# Mutating a nanobody against a Bacteroidota arsenate reductase

The target is a glutaredoxin-coupled arsenate reductase from Bacteroidota, and the binder is a 126-residue nanobody.

Target sequence: MMIQILHNNRCSKSRCALQYLENEHIAHQVIPYLENPLNKEELRELINKLGITPEALVRKNEAVYKEHYQDKTFSDEEWISILTENPILIERPIVIKGNKAVIGRPLETVVELLKA

Starting nanobody: QVQLVESGGGSVQAGGSLRLSCAASGNTSSIIAVGWFRQAPGKEREGVAALRIDLGFTYYADSVKGRFTVSLDNAKNTVYLQMNSLKPEDTALYYCAAVNVLRPGNRLDPSRYDYWGQGTQVTVSA

Predicted starting complex, target first:
Amino acid sequence: MMIQILHNNRCSKSRCALQYLENEHIAHQVIPYLENPLNKEELRELINKLGITPEALVRKNEAVYKEHYQDKTFSDEEWISILTENPILIERPIVIKGNKAVIGRPLETVVELLKA
Amino acid sequence: QVQLVESGGGSVQAGGSLRLSCAASGNTSSIIAVGWFRQAPGKEREGVAALRIDLGFTYYADSVKGRFTVSLDNAKNTVYLQMNSLKPEDTALYYCAAVNVLRPGNRLDPSRYDYWGQGTQVTVSA
């Protein structure tokens, strides 16, 4: 079963998760989601694997969030549109194993996913 | 550059099955998505099935969902379209397509693909 990691090399937590996979010799595919972004269908599938709401995936410390989306209410489908239009808002890293995924914050979530 | 060659087309009775193959050659390691498209006479080219390789996600037009399956054999650089329960409405020229860089939007949109095969004819008789 192939492991995928949505990765941003400028993010320390993302680098930490990737380093864990490499140190443990776990075969994986890196997904540079900022360069090869997810469309709405792919994001829905990812959110389904994560088992969270789309809003829970949003990085609320980003300038684009604060400028355009802070203090507003959006449906799940609206959040999915916002995330596809603004990939930087997608929390990272995300590690996918088959039909399940986790946000790798803290790294222990990744460790638990890979043991299952 | 990437070259794509389709094969496996032919004539079949309604309810039958065919498997199309798309052999890729050239600089194939950079391909990120592949798709199957079809064009019936007098109609626009439409997406049938696609595969985003890095995520392993597949996409199907509603008209073929449950009947068609796209898959990839990495060892052979070959993409397959297994077509079951064929209908006369599936009659078309079927194309394989590929792309190195994803753009936002629908993976079944032909404008998102840069490399194309010449096509293979599928004919389904009533």

The site spans the target's strand residues Gln4 and Gln29 to Ile31, a loop from Pro32 to Asn39, and a helix bearing Glu41, Glu42 and Glu45. The nanobody approaches mainly through its CDR2 and CDR3 loops. Numbering is sequential along each chain and follows no antibody scheme.

All structures and effects described here are computed, and none has been confirmed by experiment. Each variant is made from, and compared with, the best design so far, called the parent.

## F57R and P104G

Binder Phe57 in CDR2 rests against target Glu42, Glu45 and Lys49, while Pro104 in CDR3 grazes target Pro37. Predicted engagement of the target intensifies, and this variant becomes the parent.

Arg57 forms salt bridges with target Glu41 and Glu45, and Gly104 makes no lasting contact. Binder Leu55 gains a backbone hydrogen bond to target Gln4, while Arg52 and Asp54 lose some packing. A positive charge probably suits the acidic helix better than an aromatic ring, though the two mutations cannot be credited separately.

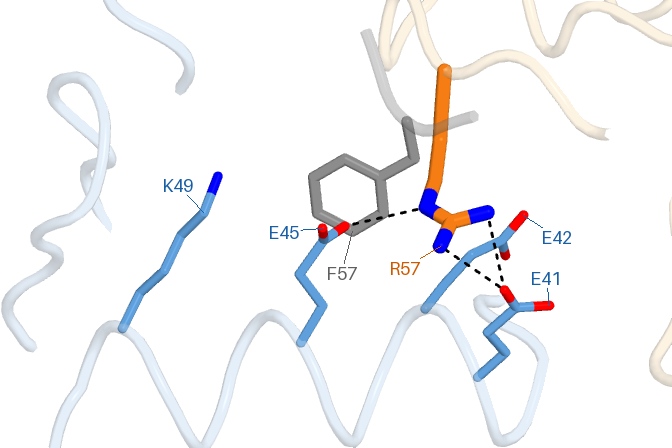
F57R beside target Glu41, Glu42, Glu45 and Lys49, with the old side chain gray, the new one orange and target residues blue. Here and below, any dashes link polar atoms that lie close in one sampled model; the discussion ignores those that don't recur across predictions.

## L55D and Y59P

Binder Leu55 lies against target Ile31, Leu38 and Glu42, and Tyr59 touches Glu41 and hydrogen-bonds to Glu42. Carrying both mutations, the binder is greatly impaired in predicted binding, with no reliable docked structure. Aspartate may be unwelcome beside hydrophobic and acidic groups, and proline may distort the binder's backbone. The parent is kept.

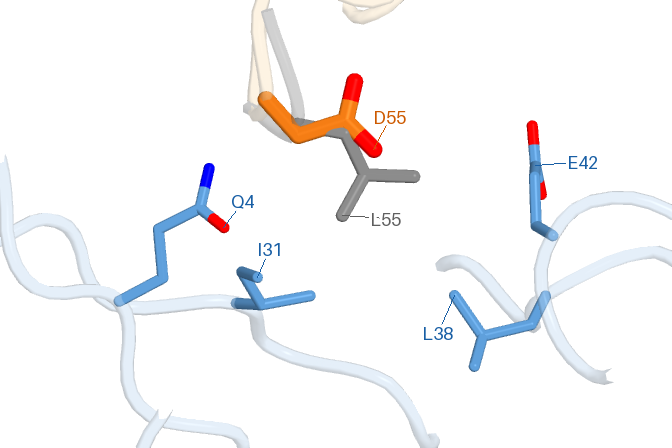
L55D laid onto the parent's pose, near target Gln4, Ile31, Leu38 and Glu42.

## L55I, G104S and G105A

Leu55 changes along with two CDR3 glycines, of which Gly105 hydrogen-bonds through its backbone to target Asn39. Computed binding is sharply down, and the pose is uncertain. Although each change is modest, branching at 55 could spoil the fit, or the loop may need glycine's flexibility.

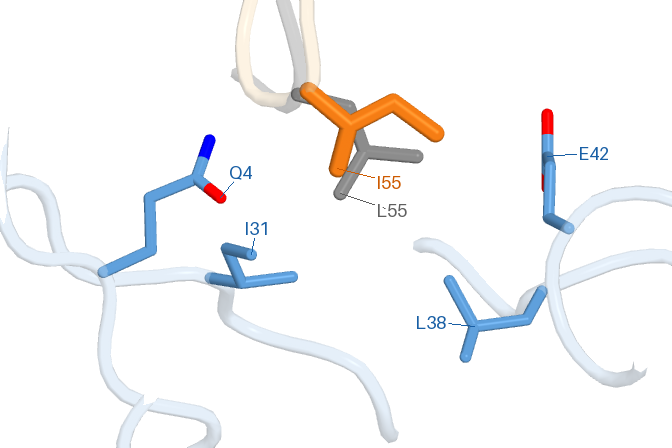
L55I with target Gln4, Ile31, Leu38 and Glu42.

## D54T

Binder Asp54 in CDR2 only brushes target Gln4, Gln29, Ile31 and Pro32. Modelled engagement wanes severely, leaving no dependable pose. Such light contacts do not explain the loss. Aspartate often stabilizes turns, so it may help shape CDR2.

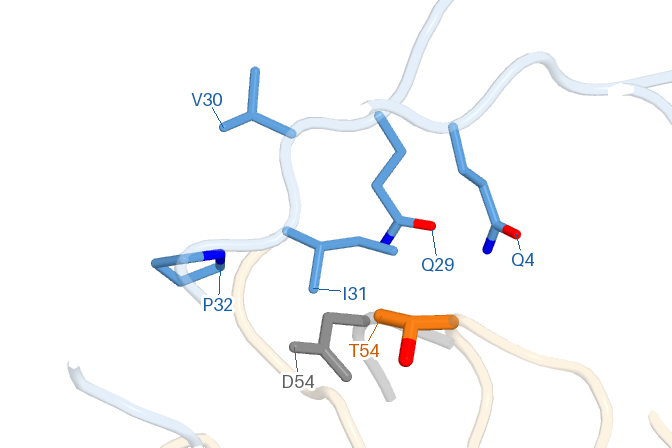
D54T with target Gln4, Gln29, Val30, Ile31 and Pro32.

## I32H and R57D

Binder Ile32 in CDR1 leans on target Asn36, and Arg57 pairs with Glu41 and Glu45. The variant is expected to bind far less well than the parent and cannot be placed with confidence. Repulsion between Asp57 and the glutamates is a likely cause, although His32 may contribute.

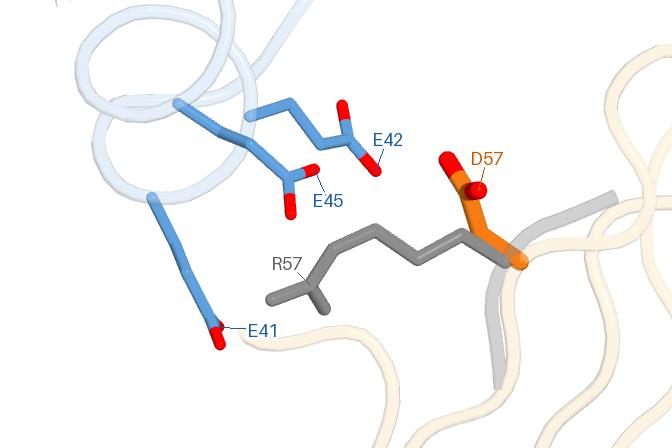
R57D laid onto the parent's pose, facing target Glu41, Glu42 and Glu45.

## R52Y, L55M and G104R

Binder Arg52 in CDR2 hydrogen-bonds to the backbone of target Asn36 and Pro37 and forms a salt bridge with Glu42. It changes together with Leu55, which meets target Ile31, and the largely uninvolved Gly104. Predicted binding is steeply down, with no trustworthy pose. Tyrosine cannot supply arginine's charge or its several hydrogen-bond donors, which may be reason enough.

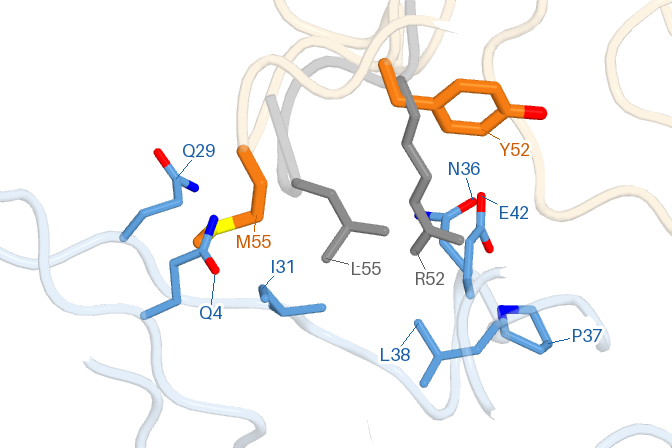
L55M and R52Y laid onto the parent's pose, near target Ile31, Asn36, Pro37, Leu38 and Glu42.

## I32T, D54N and V101R

Binder Ile32 contacts target Asn36, Asp54 skims the strands, and Val101 in CDR3 lightly touches Glu35 and Asn36. Computed engagement weakens greatly, and the docking is unresolved. Given D54T, losing the aspartate is a reasonable suspect, but the three effects are entangled.

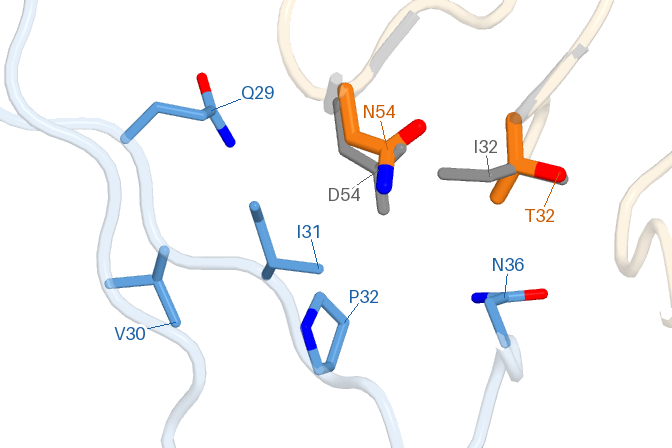
D54N and I32T laid onto the parent's pose, near target Gln29, Ile31, Pro32 and Asn36.

## R57K and N100Q

Binder Arg57 bridges two target glutamates, whereas Asn100 in CDR3 hardly reaches target Asn36. With these conservative mutations, modelled binding is badly impaired and no convincing complex emerges. Lysine keeps the charge but lacks the broad guanidinium group, so geometry may matter at 57. An effect of Gln100 is not excluded.

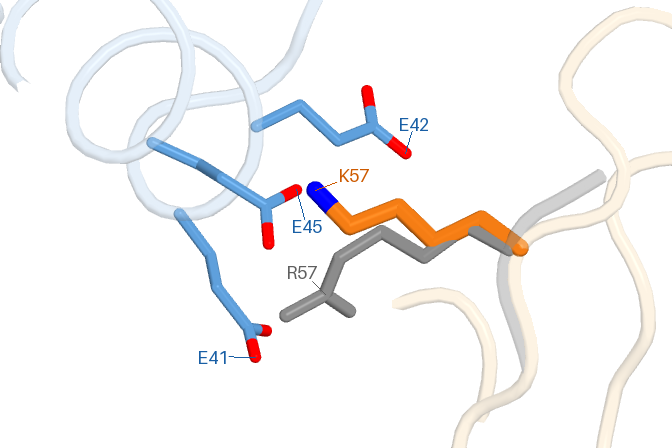
R57K laid onto the parent's pose, facing target Glu41, Glu42 and Glu45.

## Y59F, G104V and G105V

Binder Tyr59 hydrogen-bonds to target Glu42, and Gly105, next to Gly104, bonds to Asn39. The prediction is a large drop in binding, without a reliable pose. Phenylalanine lacks the hydroxyl, and two branched valines would restrict the loop. Either could be responsible.

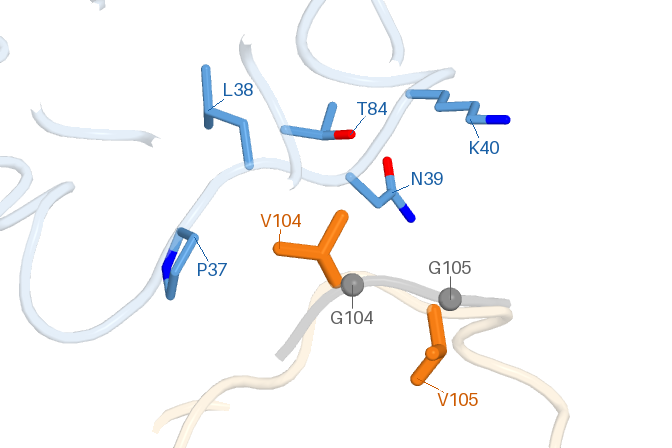
G104V and G105V laid onto the parent's pose, near target Pro37, Leu38, Asn39, Lys40 and Thr84.

## G105Q and R107T

Binder Gly105 and Arg107 both meet target Asn39. Arg107 also hydrogen-bonds to the Pro37 backbone and pairs with Glu42. Predicted engagement fades markedly, and the pose is doubtful. Threonine is probably too short to make these links, besides being uncharged, and glutamine may crowd the loop.

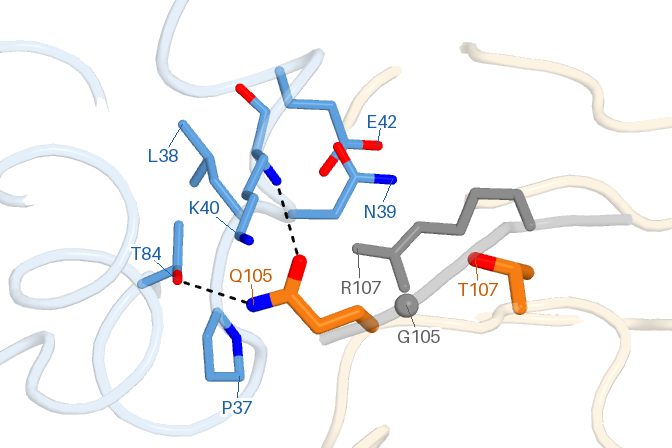
R107T and G105Q with target Pro37, Leu38, Asn39 and Glu42.

## I32A

Binder Ile32 sits against target Asn36. Carrying I32A, the binder is improved in predicted binding and becomes the parent.

Ala32 only grazes Asn36, while binder Asp54 regains its packing against target Ile31. The smaller side chain may let neighboring loops settle more closely, so giving up one contact can benefit the whole interface.

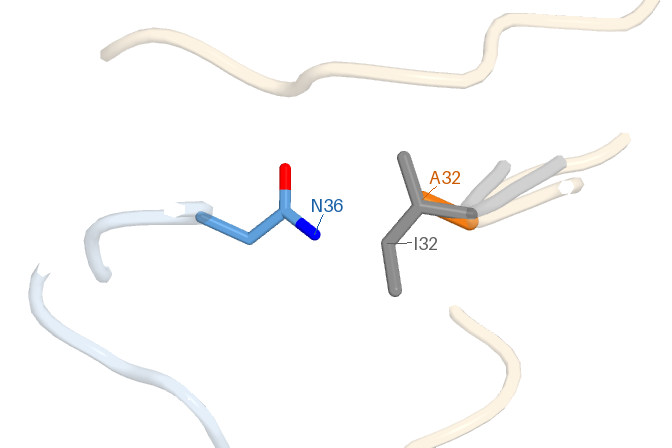
I32A beside target Asn36.

## R52S, D54E and R57A

Binder Arg52 and Arg57 together pair with all three glutamates of the target helix. Asp54 now rests on target Gln29 and Ile31, with a backbone hydrogen bond to Gln4. Computed binding is far down, and no credible pose remains. Removing two positive charges opposite an acidic surface is the simplest explanation, though Glu54 may add to the cost.

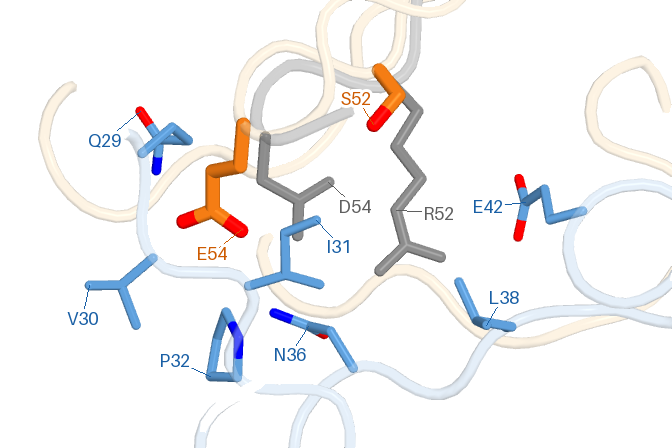
D54E and R52S laid onto the parent's pose, near target Gln29, Ile31, Asn36 and Glu42.

## D54R and L55Y

Binder Asp54 and Leu55 both contact target Gln4 and Ile31. Modelled engagement falls away sharply, leaving the placement uncertain. Both replacements are bulkier and may not fit against the strands, and any shaping role of the aspartate would also be lost.

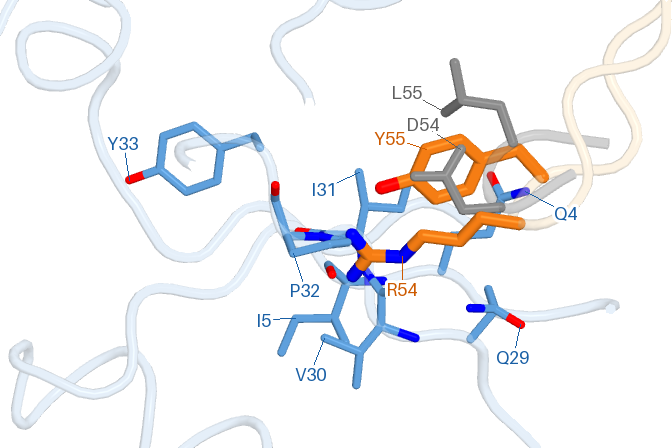
L55Y and D54R laid onto the parent's pose, near target Gln4, Gln29, Ile31 and Tyr33.

## R107S

Binder Arg107 links target Pro37, Asn39 and Glu42. With serine there, predicted binding is severely impaired and no firm pose is found. This single mutation isolates the arginine's importance, which probably lies in reaching the target's loop and helix at once.

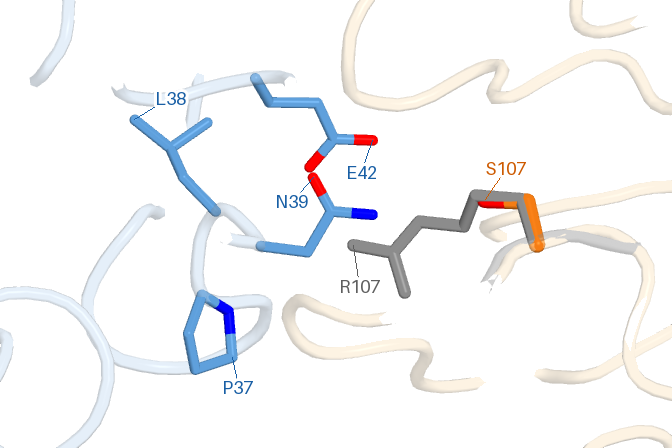
R107S laid onto the parent's pose, near target Pro37, Leu38, Asn39 and Glu42.

## L55R, G105L and R107H

Binder Leu55 meets target Ile31 and Glu42, while Gly105 and Arg107 hold the target loop around Asn39. Expected binding is much lower, with the docking unsettled. Histidine is shorter than arginine and mostly neutral, so the loss at 107 could suffice. Arg55 would also bring charge against hydrophobic Ile31.

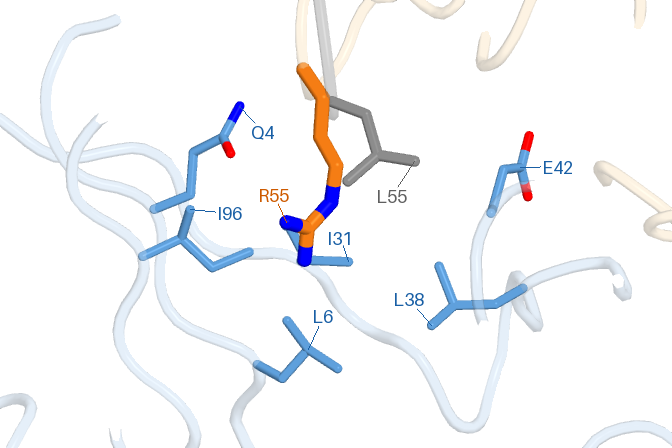
L55R laid onto the parent's pose, near target Gln4, Leu6, Ile31, Leu38, Glu42 and Ile96.

## N100L, V101R and N106S

In CDR3, Asn100 and Val101 skim target Asn36, Val101 also brushes Glu35, and Asn106 has no persistent contact. Predicted engagement intensifies greatly, making this variant the parent.

Arg101 hydrogen-bonds to the backbone of target Glu35, while Leu100 and Ser106 just touch Asn36 and Asn39, respectively. The new bond is a plausible source of the gain, but no variant isolates it. V101R also appeared alongside I32T and D54N, which shows that a poor combination need not rule out each member.

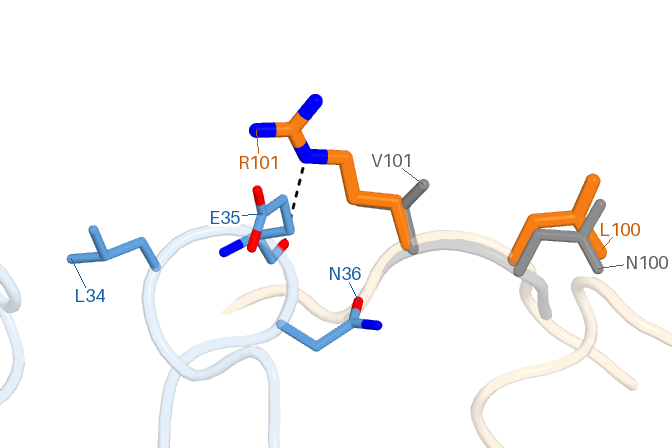
V101R and N100L with target Leu34, Glu35 and Asn36.

## L100T

Binder Leu100 makes only glancing contact with target Asn36. Carrying L100T, the binder is essentially unchanged in modelled binding, and the parent stays. Thr100 touches Asn36 just as lightly, suggesting that leucine's hydrophobic bulk contributes little.

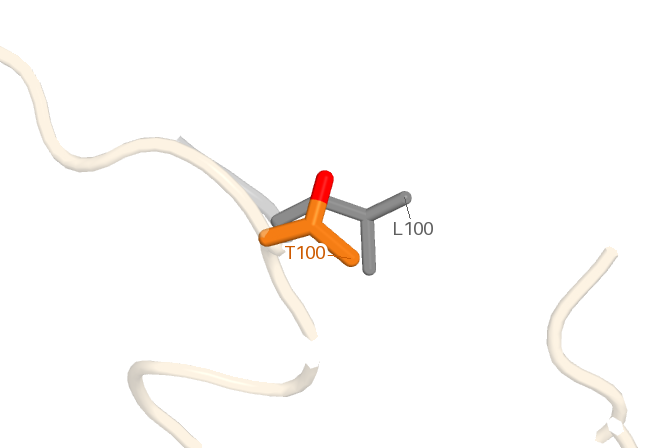
L100T, with no target residue close enough to be drawn.

## D54W

Binder Asp54 lies against target Gln29 and Ile31. Computed binding is heavily down, with no assured pose, so the parent is retained. Tryptophan may be too large, but the much smaller threonine also fared badly, which points to a specific need for aspartate.

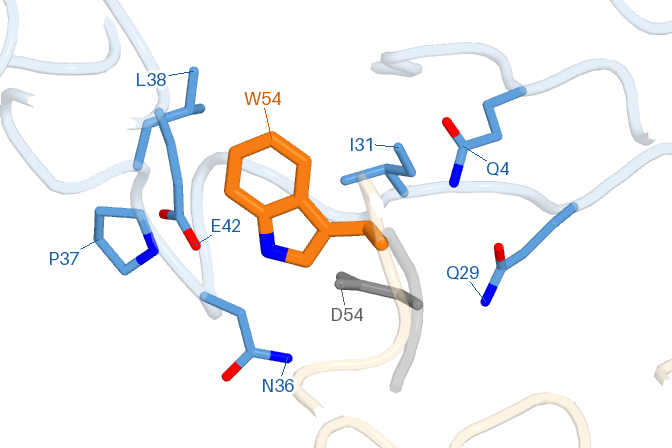
D54W with target Gln4, Gln29, Ile31, Asn36, Pro37, Leu38 and Glu42.

## What the target asks of a binder

The best design carries I32A, F57R, N100L, V101R, P104G and N106S. It is predicted to bind far better than the starting nanobody, through a confidently modelled interface.

Final nanobody: QVQLVESGGGSVQAGGSLRLSCAASGNTSSIAAVGWFRQAPGKEREGVAALRIDLGRTYYADSVKGRFTVSLDNAKNTVYLQMNSLKPEDTALYYCAAVLRLRGGSRLDPSRYDYWGQGTQVTVSA

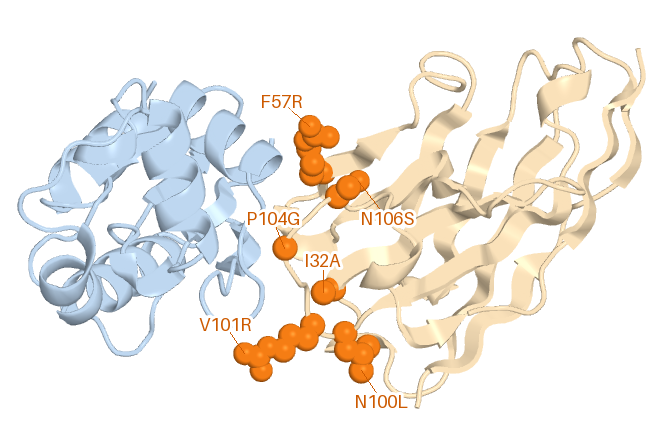
The final complex, with the target pale blue, the binder pale orange and side chains that differ from the start as orange spheres.

The predictions favor arginines facing the target's acidic helix: binder Arg52 and Arg107 pair with Glu42, and Arg57 with Glu41 and Glu45. Tyr59 adds a hydrogen bond to Glu42. The target's loop is held largely through its backbone, by Arg101 at Glu35, Arg52 at Asn36 and Pro37, and Arg107 at Pro37. Binder Leu102 and Gly105 add hydrogen bonds from their own backbones to Asn36 and Asn39.

Against the target's strands, the models prefer aspartate at binder position 54 and leucine at 55. Alanine is favored over isoleucine at 32, and position 100 accepts leucine or threonine.

The clearest changes to avoid are replacing Asp54 and shortening Arg107, each costly on its own. Variants that alter Arg52, Leu55, Arg57, Tyr59, Gly104 or Gly105 are also strongly disfavored, although those positions change only in combination, so their individual requirements are less certain.